User: A site on an alpha/beta fold hydrolase from Alphaproteobacteria mixes nonpolar side chains with exposed backbone and nearby arginines. How can a nanobody cover the greasy parts while satisfying the polar ones?

The target, possibly one domain of the protein: MCGVTAFPPILRRAFVDLTDGQVHVRRVAGSAGQVPLLCLHQSPASSLTYAEILPLFGRTAVAVDTPGFGESFRPAVRPDVPAYARWIGAVAAALGYPRIDVMGLFTGAAIASELAATRPDLVRRVVLAGPPLFDAAQRCGFVDNAWPVAPQPDGSHLQREWQRTMARPMPVPFARRCDAFNEYYRGGANAIWGELAVADYALADTLPRIAQPTLVLQPEGIHGDGAGALALLPNGRIRPIACLGYAMLQAVPDRVAAEVASFLDGDAA

The starting nanobody: QVQLVESGGGLVQAEGSLRLSCLVSGDTSSIIAIGWYRQAPGKQREFVARINNLGRIFYADSVRGRFTISKDNSKKTLYLQMGSLQPEDTAVYYCRLDTYREYWGQGTQVTVSS

Backbone model:
Amino acid sequence: MCGVTAFPPILRRAFVDLTDGQVHVRRVAGSAGQVPLLCLHQSPASSLTYAEILPLFGRTAVAVDTPGFGESFRPAVRPDVPAYARWIGAVAAALGYPRIDVMGLFTGAAIASELAATRPDLVRRVVLAGPPLFDAAQRCGFVDNAWPVAPQPDGSHLQREWQRTMARPMPVPFARRCDAFNEYYRGGANAIWGELAVADYALADTLPRIAQPTLVLQPEGIHGDGAGALALLPNGRIRPIACLGYAMLQAVPDRVAAEVASFLDGDAA
Amino acid sequence: QVQLVESGGGLVQAEGSLRLSCLVSGDTSSIIAIGWYRQAPGKQREFVARINNLGRIFYADSVRGRFTISKDNSKKTLYLQMGSLQPEDTAVYYCRLDTYREYWGQGTQVTVSS
């Protein structure tokens, strides 16, 4: 390790107090003088989705358990995407961040888009991974295939969710897959609320209002419509990621982190 | 393979006008959007104007109402009509075409004297 700083930043957990309840975060400290990156997970999940990639961004980065997920408070009423975005803005304020960059995966991309469009004073740059620009058939799929399924007294929902989760190949140790499964269920009966919020959200109306520089990461598979999103963004660019969207932050974290860091540190356009 | 060639830059007095052109050649079958970007000395490159593949037009706030983007598909040319030019519009102006990757032209210098 001659001439090279060798030690990765330490991943830490914390709770942030909002008026509506506590929000759990996973964070790393980064180099001074860089804008912090807030990272928003897909639904259902938690900030665990970012655990492998957070140390790789080369800046202060904070992955948030969206309210209703992980160890964050449970909203009493089903939120819409604007409500989630207001809570994320409140997390940034509670952390003392007057400016942030924001990244989101799937559901998190919808929340990041709303935050960027409504808070240009707060959000400097935007990263959208697999933005959920849905057609009518995709919306019907969310309603018809409600995920995760409601808890059952006999536990049958757990076996179904386990089979569904394990049918998808993911190049991580089995123990890490088990951790991800636990995060899906942690939201309980209301974990479906994130998918319902996205299904009701007119992302196509929001994207044209995002004036900030925006990077679209387009994974392989059926998740997101990056080309459609890029067409609607005033100041966007797109990068394909050769990985299935559900796995890309765990399978190719170095590649994703490099694209994100290059964008956040590079020219605005 | 796509190539972009800008032209029409030059020196102009404040409040003057210029029209930039960007000639597009090569395979454009997968175009998502095309637009104009600029970089002033010592500044980051910034967005100016953009047309997507559905014909929707976007402008940066700093140029809205003064600049007009248009295209002529028969000539494979993108235009930027710049009016009410100010010294802060001085920059190298770039044409950019987006597919699943981005293509840049070499740029054309616009200098607005006070």
């Amino acid at each position: 390790m001659c001439g090279v700083t060798a030690f990765p930043p330490i991943l830490r957990r914390a709770f942030v107090d909002l008026t509506d309840g506590q929000v759990h975060v996973r964070r790393v400290a980064g180099s001074a003088g860089q804008v912090p990156l807030l990272c928003l997970h897909q639904s259902p999940a938690s900030s665990l989705t970012y655990a492998e990639i957070l140390p790789l961004f080369g800046r202060t980065a904070v992955a948030v358990d969206t309210p209703g997920f992980g160890e964050s408070f449970r909203p009493a009423v089903r939120p819409d995407v604007p409500a989630y975005a207001r809570w994320i803005g409140a997390v940034a304020a509670a952390l003392g961040y007057p400016r942030i960059d924001v990244m989101g995966l799937f559901t998190g991309a919808a929340i990041a888009s709303e935050l960027a469009a409504t808070r240009p004073d707060l959000v400097r740059r935007v990263v959208l991974a697999g933005p959920p620009l849905f057609d009518a058939a995709q919306r019907c799929g969310f309603v018809d295939n409600a995920w995760p399924v409601a808890p059952q007294p006999d536990g049958s929902h757990l076996q179904r969710e386990w089979q569904r989760t394990m049918a998808r190949p993911m190049p991580v140790p089995f123990a890490r897959r088990c951790d991800a499964f636990n995060e899906y269920y942690r939201g309980g009966a209301n974990a479906i609320w994130g998918e319902l919020a996205v299904a009701d959200y007119a992302l196509a109306d929001t994207l044209p209002r995002i004036a900030q520089p925006t990077l679209v990461l387009q994974p392989e598979g059926i998740h997101g419509d990056g080309a459609g999103a890029l067409a609607l963004l005033p100041n966007g660019r797109i990068r394909p990621i050769a990985c299935l969207g559900y796995a890309m932050l765990q399978a190719v974290p170095d590649r994703v982190a490099a694209e994100v860091a290059s964008f956040l540190d590079g020219d605005a356009a | 393979q796509v190539q972009l060639v800008e032209s029409g830059g030059g020196l102009v007095q404040a409040e003057g006008s210029l029209r930039l052109s960007c000639l597009v050649s090569g395979d454009t079958s997968s175009i998502i959007a095309i637009g104009w970007y600029r970089q002033a000395p010592g500044k980051q490159r910034e967005f100016v104007a953009r047309i997507n593949n559905l014909g929707r037009i976007f402008y940066a706030d700093s140029v809205r109402g003064r600049f007009t983007i248009s295209k002529d598909n028969s000539k494979k040319t993108l235009y930027l009509q710049m009016g009410s030019l100010q010294p802060e519009d001085t920059a190298v102006y770039y044409c950019r075409l987006d597919t699943y990757r981005e293509y840049w032209g070499q740029g054309t210098q616009v200098t607005v004297s006070s």

Advisor: We can compare each trial with the baseline, the best design up to that point. All structures and effects on binding here are computational predictions, not measurements. Numbering runs sequentially along each chain rather than following an antibody scheme.

User: The first trial is R50G+R56L+F58Y, in CDR2. Binder Arg50 hydrogen-bonds to the backbone of target Leu230 and Leu233. Arg56 touches target Pro208, and Phe58 covers target Pro208, Leu232 and Pro234. Does this variant outperform the baseline?

Advisor: No, it is predicted to bind far worse, with no reliable placement on the target. Glycine cannot replace the arginine's hydrogen bonds, a plausible cause, but the three mutations are not separated.

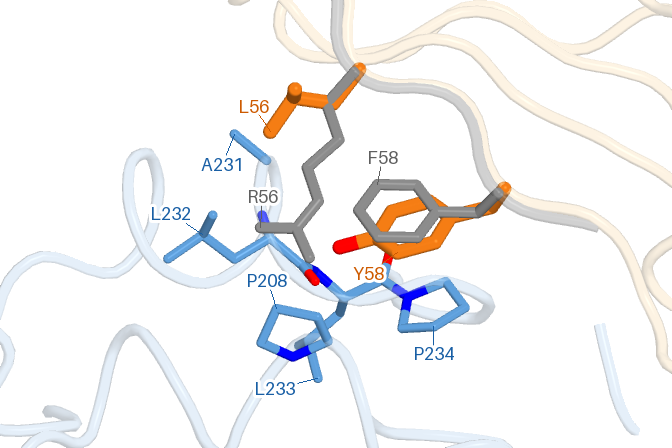
F58Y and R56L are overlaid on the earlier pose near target Pro208, Leu232 and Pro234, with old side chains gray, new ones orange and target residues blue. Throughout, dashed lines are the polar contacts of just the one model drawn; the description keeps to bonds found in a majority of the models.

User: Asn52 in CDR2 rests against target Ala231 and hydrogen-bonds to its backbone. Is binding worse or better with N52T?

Advisor: Neither; predicted binding is about the same, so the baseline stays. Threonine keeps both interactions despite some contact changes elsewhere, suggesting that either small polar side chain serves.

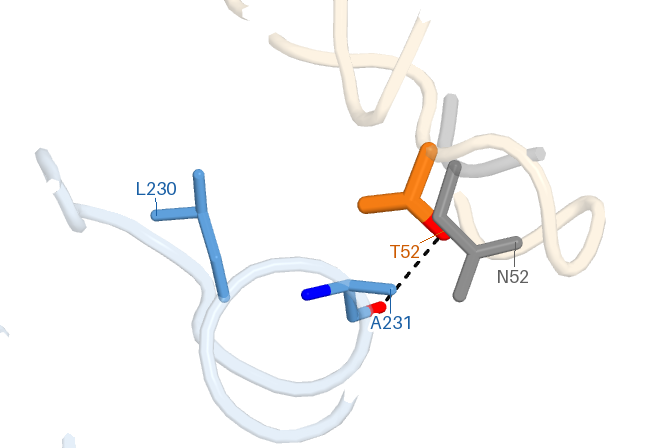
N52T is shown beside target Leu230 and Ala231.

User: R56M replaces the CDR2 arginine lying against target Pro208. Would dropping it mean missing a better binder?

Advisor: Yes, it is predicted to bind better and becomes the baseline. Met56 contacts target Leu232 instead. A flexible, uncharged side chain probably suits that nonpolar neighbor.

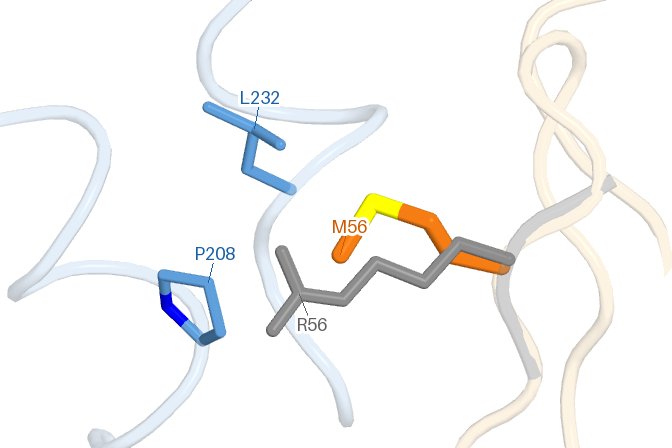
R56M is shown with target Pro208 and Leu232.

User: F58I removes the CDR2 ring covering target Pro208, Leu232 and Pro234. Keep, cut, or indifferent?

Advisor: Cut; modelled binding worsens greatly, and no dependable pose emerges. In this sequence context, the smaller, branched isoleucine may not replace the ring's broad contact.

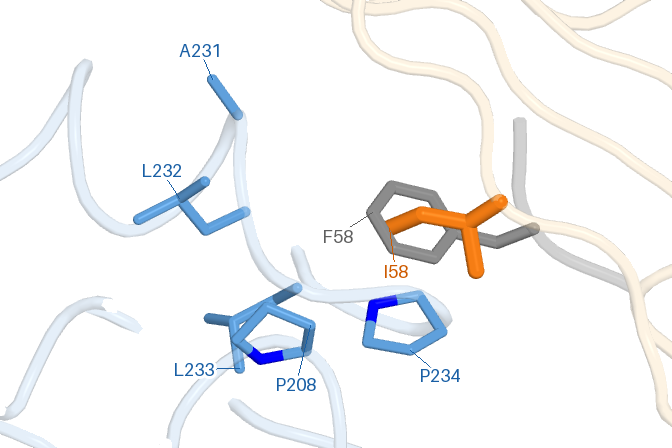
F58I is shown near target Pro208, Leu232 and Pro234.

User: Next is N53D+R96H+Y100N. Asn53 in CDR2 grazes target Ala231. In CDR3, Arg96 hydrogen-bonds to the backbone of target Gly236, and Tyr100 lies against target Gln218, Ala227 and Ile238. Does this beat the baseline?

Advisor: No, computed binding is far worse, and the pose is uncertain. Histidine may not reach the backbone, and asparagine offers less packing surface than tyrosine, but no single mutation can be blamed.

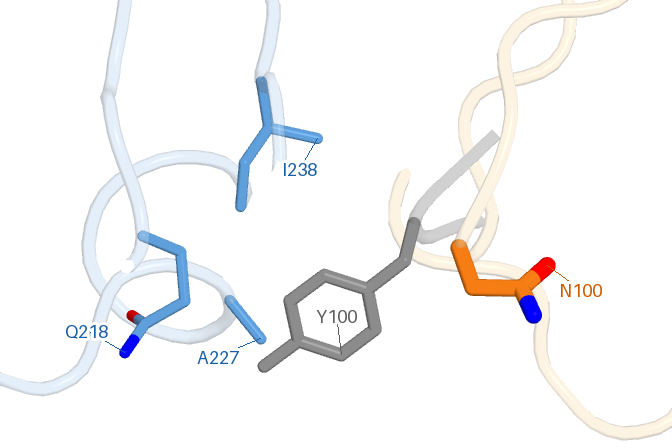
Y100N is overlaid on the earlier pose beside target Gln218, Ala227 and Ile238.

User: N52T+F58I+R101E revisits binder Asn52, on target Ala231, and Phe58, on the proline and leucine patch. Arg101 in CDR3 has no persistent target contact. Worse or better?

Advisor: Better, by prediction, so all three join R56M in the baseline. Thr52 touches target Ala231 without the hydrogen bond, Ile58 meets target Pro208 and Leu232, and Glu101 finds no steady partner. Binder Ala33 now touches target Ala231, framework Tyr37 bonds to the backbone of target Pro234, and Arg50 switches a backbone bond from target Leu233 to Ala231.

Separately, N52T is neutral and F58I very unfavorable, so context evidently matters. Glu101 might suit the site's positive charge from a distance, but no trial isolates it.

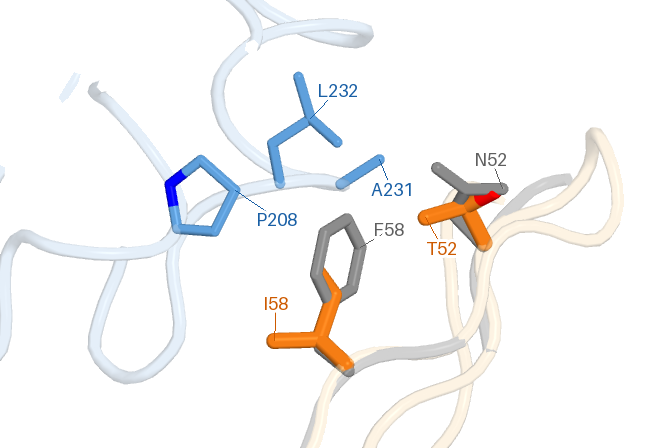
F58I and N52T are shown near target Pro208, Ala231 and Leu232, with the old binder overlaid on the new pose.

User: D98R+T99F+Y100F alters CDR3. Asp98 contacts target Leu230, Thr99 brushes target Leu230 and Ile238, and Tyr100 now meets target Ile238 and Pro240. Would skipping it cost us a better binder?

Advisor: No, drop it; predicted binding falls sharply, leaving no trustworthy pose. Reversed charge near the target's arginines, added bulk at 99 or the missing tyrosine hydroxyl could each contribute.

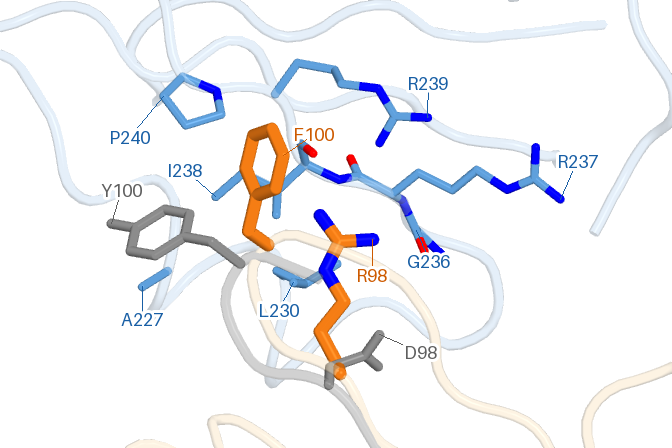
Y100F and D98R are overlaid on the earlier pose near target Leu230, Arg237, Ile238 and Pro240.

User: In M56L+I58F+T99S, the outgoing Met56 touches target Leu232, Ile58 touches target Pro208 and Leu232, and Thr99 only skims the surface. What is your call?

Advisor: Cut; binding is expected to worsen. Leu56 retains target Leu232, and Phe58 additionally reaches target Leu233 and Pro234. However, the pose shifts, and binder Tyr37 and Arg50 lose their bonds to target Pro234 and Ala231. The extra packing, including new framework contacts, apparently does not compensate.

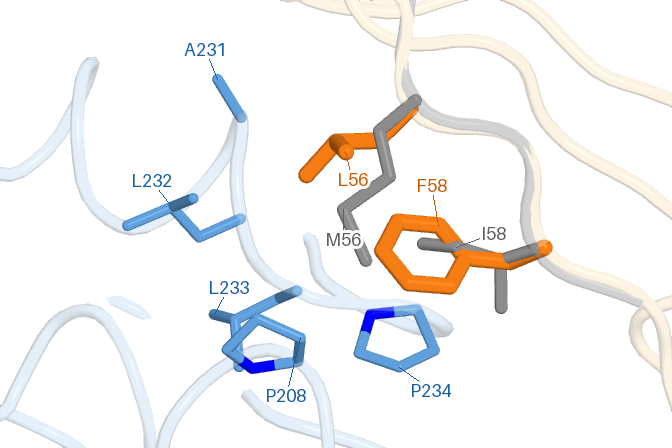
I58F and M56L are shown near target Pro208, Leu232 and Pro234, with the old binder overlaid on the new pose.

User: Now L54Y+I58F+Y100L. Leu54 in CDR2 has no stable contact, Ile58 rests on target Pro208 and Leu232, and Tyr100 on target Ile238 and Pro240. Does this outperform the baseline?

Advisor: No, it is predicted to fall far short. Tyr54 reaches target Gly228, Ala231 and Leu232, and Phe58 spreads further, while Leu100 keeps only target Ile238. Again the pose moves and binder Tyr37 loses its backbone bond. That shift or the lost ring at 100 may outweigh the added contacts.

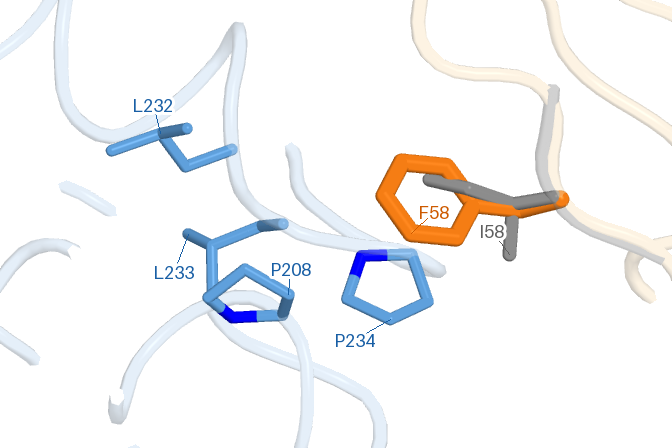
I58F is shown near target Pro208, Leu232, Leu233 and Pro234, with the old binder overlaid on the new pose.

User: T28I+M56L+T99S changes Thr28 in CDR1, which has no lasting contact, along with Met56 on target Leu232 and the lightly touching Thr99. Is binding worse or better?

Advisor: Far worse in the prediction. Leu56 only grazes target Leu232, and the other contacts hardly change, which does not explain so large a drop. M56L and T99S have now appeared together in two losses, making either a suspect.

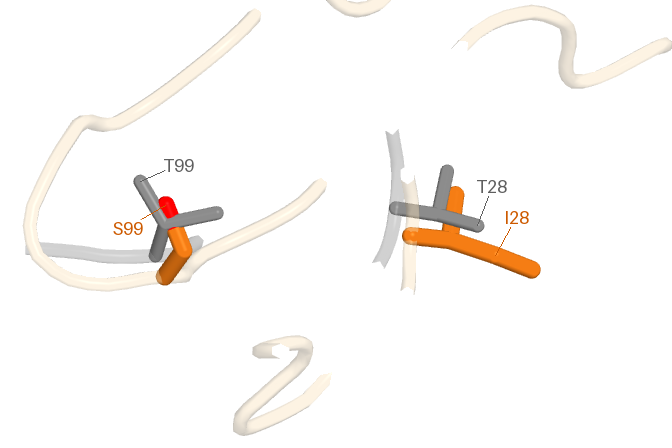
T99S and T28I are shown with no target residue close enough to draw.

User: T28I+N53S+L54A changes three residues in CDR1 and CDR2, none in steady contact with the target. Would leaving it out mean missing a better binder?

Advisor: Yes, keep it; predicted binding improves, and this becomes the baseline. The new residues make no steady contacts either, so the interface offers no direct explanation. An effect on loop shape is possible.

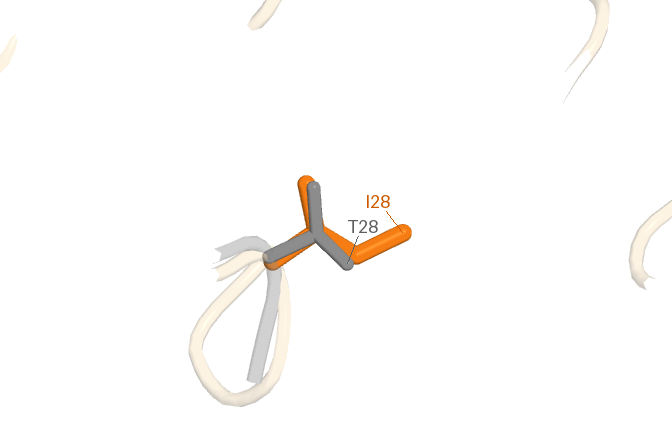
T28I is shown with no target residue within drawing range.

User: Y100I alone replaces the CDR3 tyrosine resting on target Ile238. Keep, cut, or indifferent?

Advisor: Cut; computed binding drops steeply, with no convincing pose. This isolates position 100 and suggests that being nonpolar is not enough. Tyrosine's flat ring, reach or hydroxyl probably matters.

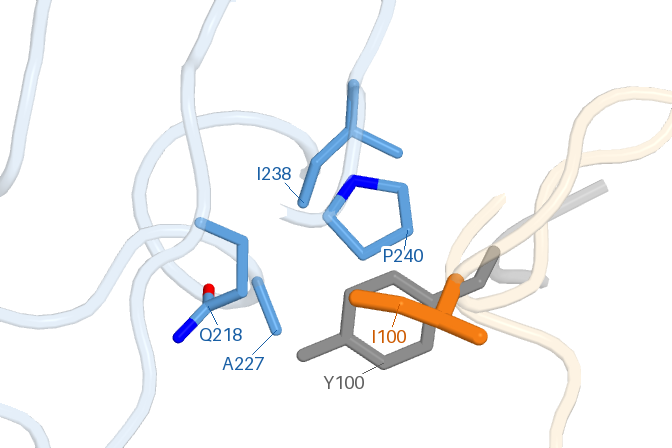
Y100I is shown with target Gln218, Ala227, Ile238 and Pro240.

User: For T52N+A54Y+Y100L, binder Thr52 currently touches target Ala231, Ala54 has no regular partner, and Tyr100 meets target Ile238. Does the variant beat the baseline?

Advisor: No, it is predicted to be far worse and cannot be placed reliably. Losing Tyr100 is the likeliest cause given Y100I, although the CDR2 mutations may contribute.

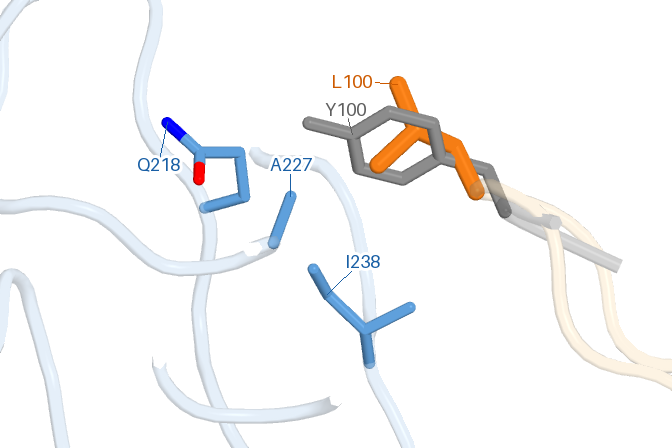
Y100L is shown with target Gln218, Ala227 and Ile238.

User: Consider A33V+R50Y+T99L. Ala33 in CDR1 touches target Ala231, Arg50 bonds to the backbone of target Leu230 and Ala231, and Thr99 brushes target Leu230 and Ile238. Worse or better?

Advisor: Much worse, as modelled, with no credible pose. Tyrosine probably cannot reproduce arginine's hydrogen bonding, and the larger valine and leucine may crowd the interface. Their effects are not separated.

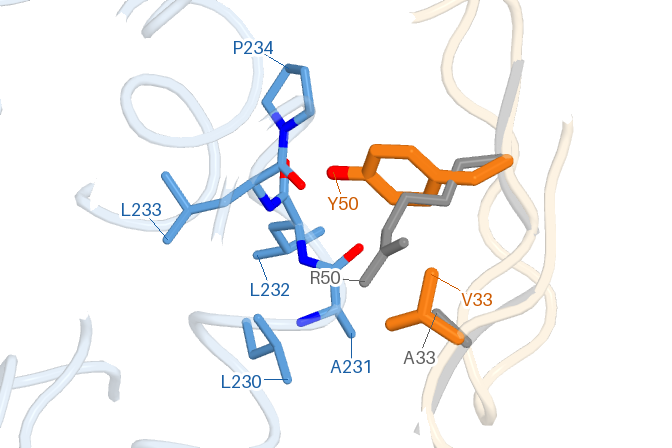
R50Y and A33V are overlaid on the earlier pose beside target Leu230 through Pro234.

User: Which design comes out best overall?

Advisor: The one carrying T28I+N52T+N53S+L54A+R56M+F58I+R101E. It is predicted to bind far better than the start, with moderate confidence in its interface.

Its sequence: QVQLVESGGGLVQAEGSLRLSCLVSGDISSIIAIGWYRQAPGKQREFVARITSAGMIIYADSVRGRFTISKDNSKKTLYLQMGSLQPEDTAVYYCRLDTYEEYWGQGTQVTVSS

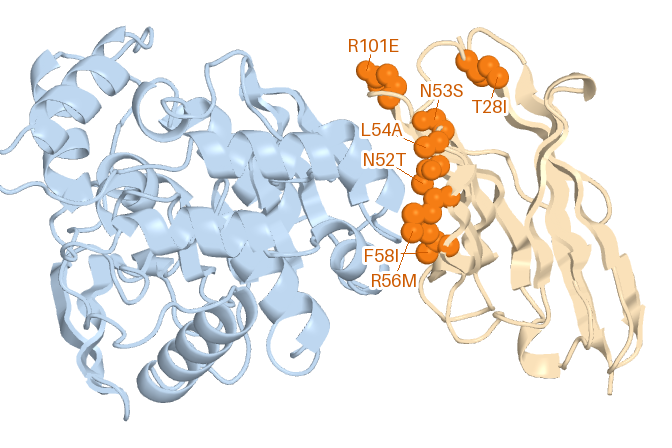
The final complex shows the target in pale blue and the binder in pale orange, with side chains that differ from the start as orange spheres.

User: What does this target want from a binder?

Advisor: The predictions favor hydrogen-bond donors aimed at its exposed backbone: binder Arg50 to target Leu230 and Ala231, Tyr37 to target Pro234, and Arg96 to target Gly236. Binder Glu102 adds a salt bridge to target Arg237. These roles rest on the modelled structure, since none is tested alone.

They also favor modestly sized side chains against the nonpolar helical surface. Binder Ile32, Ala33 and Thr52 surround target Ala231, Asp98 lies against target Leu230, and flexible Met56 meets target Leu232. Ile58 covers target Pro208 and Leu232, but is favored only with its companion mutations. On the strand, target Ile238 appears best served by binder Tyr100.

The predictions argue against replacing Tyr100 or Arg50, since every variant doing so fares far worse, though only the tyrosine is changed alone. They also discourage combinations that add bulky CDR2 contacts at the expense of hydrogen bonds to the target's backbone.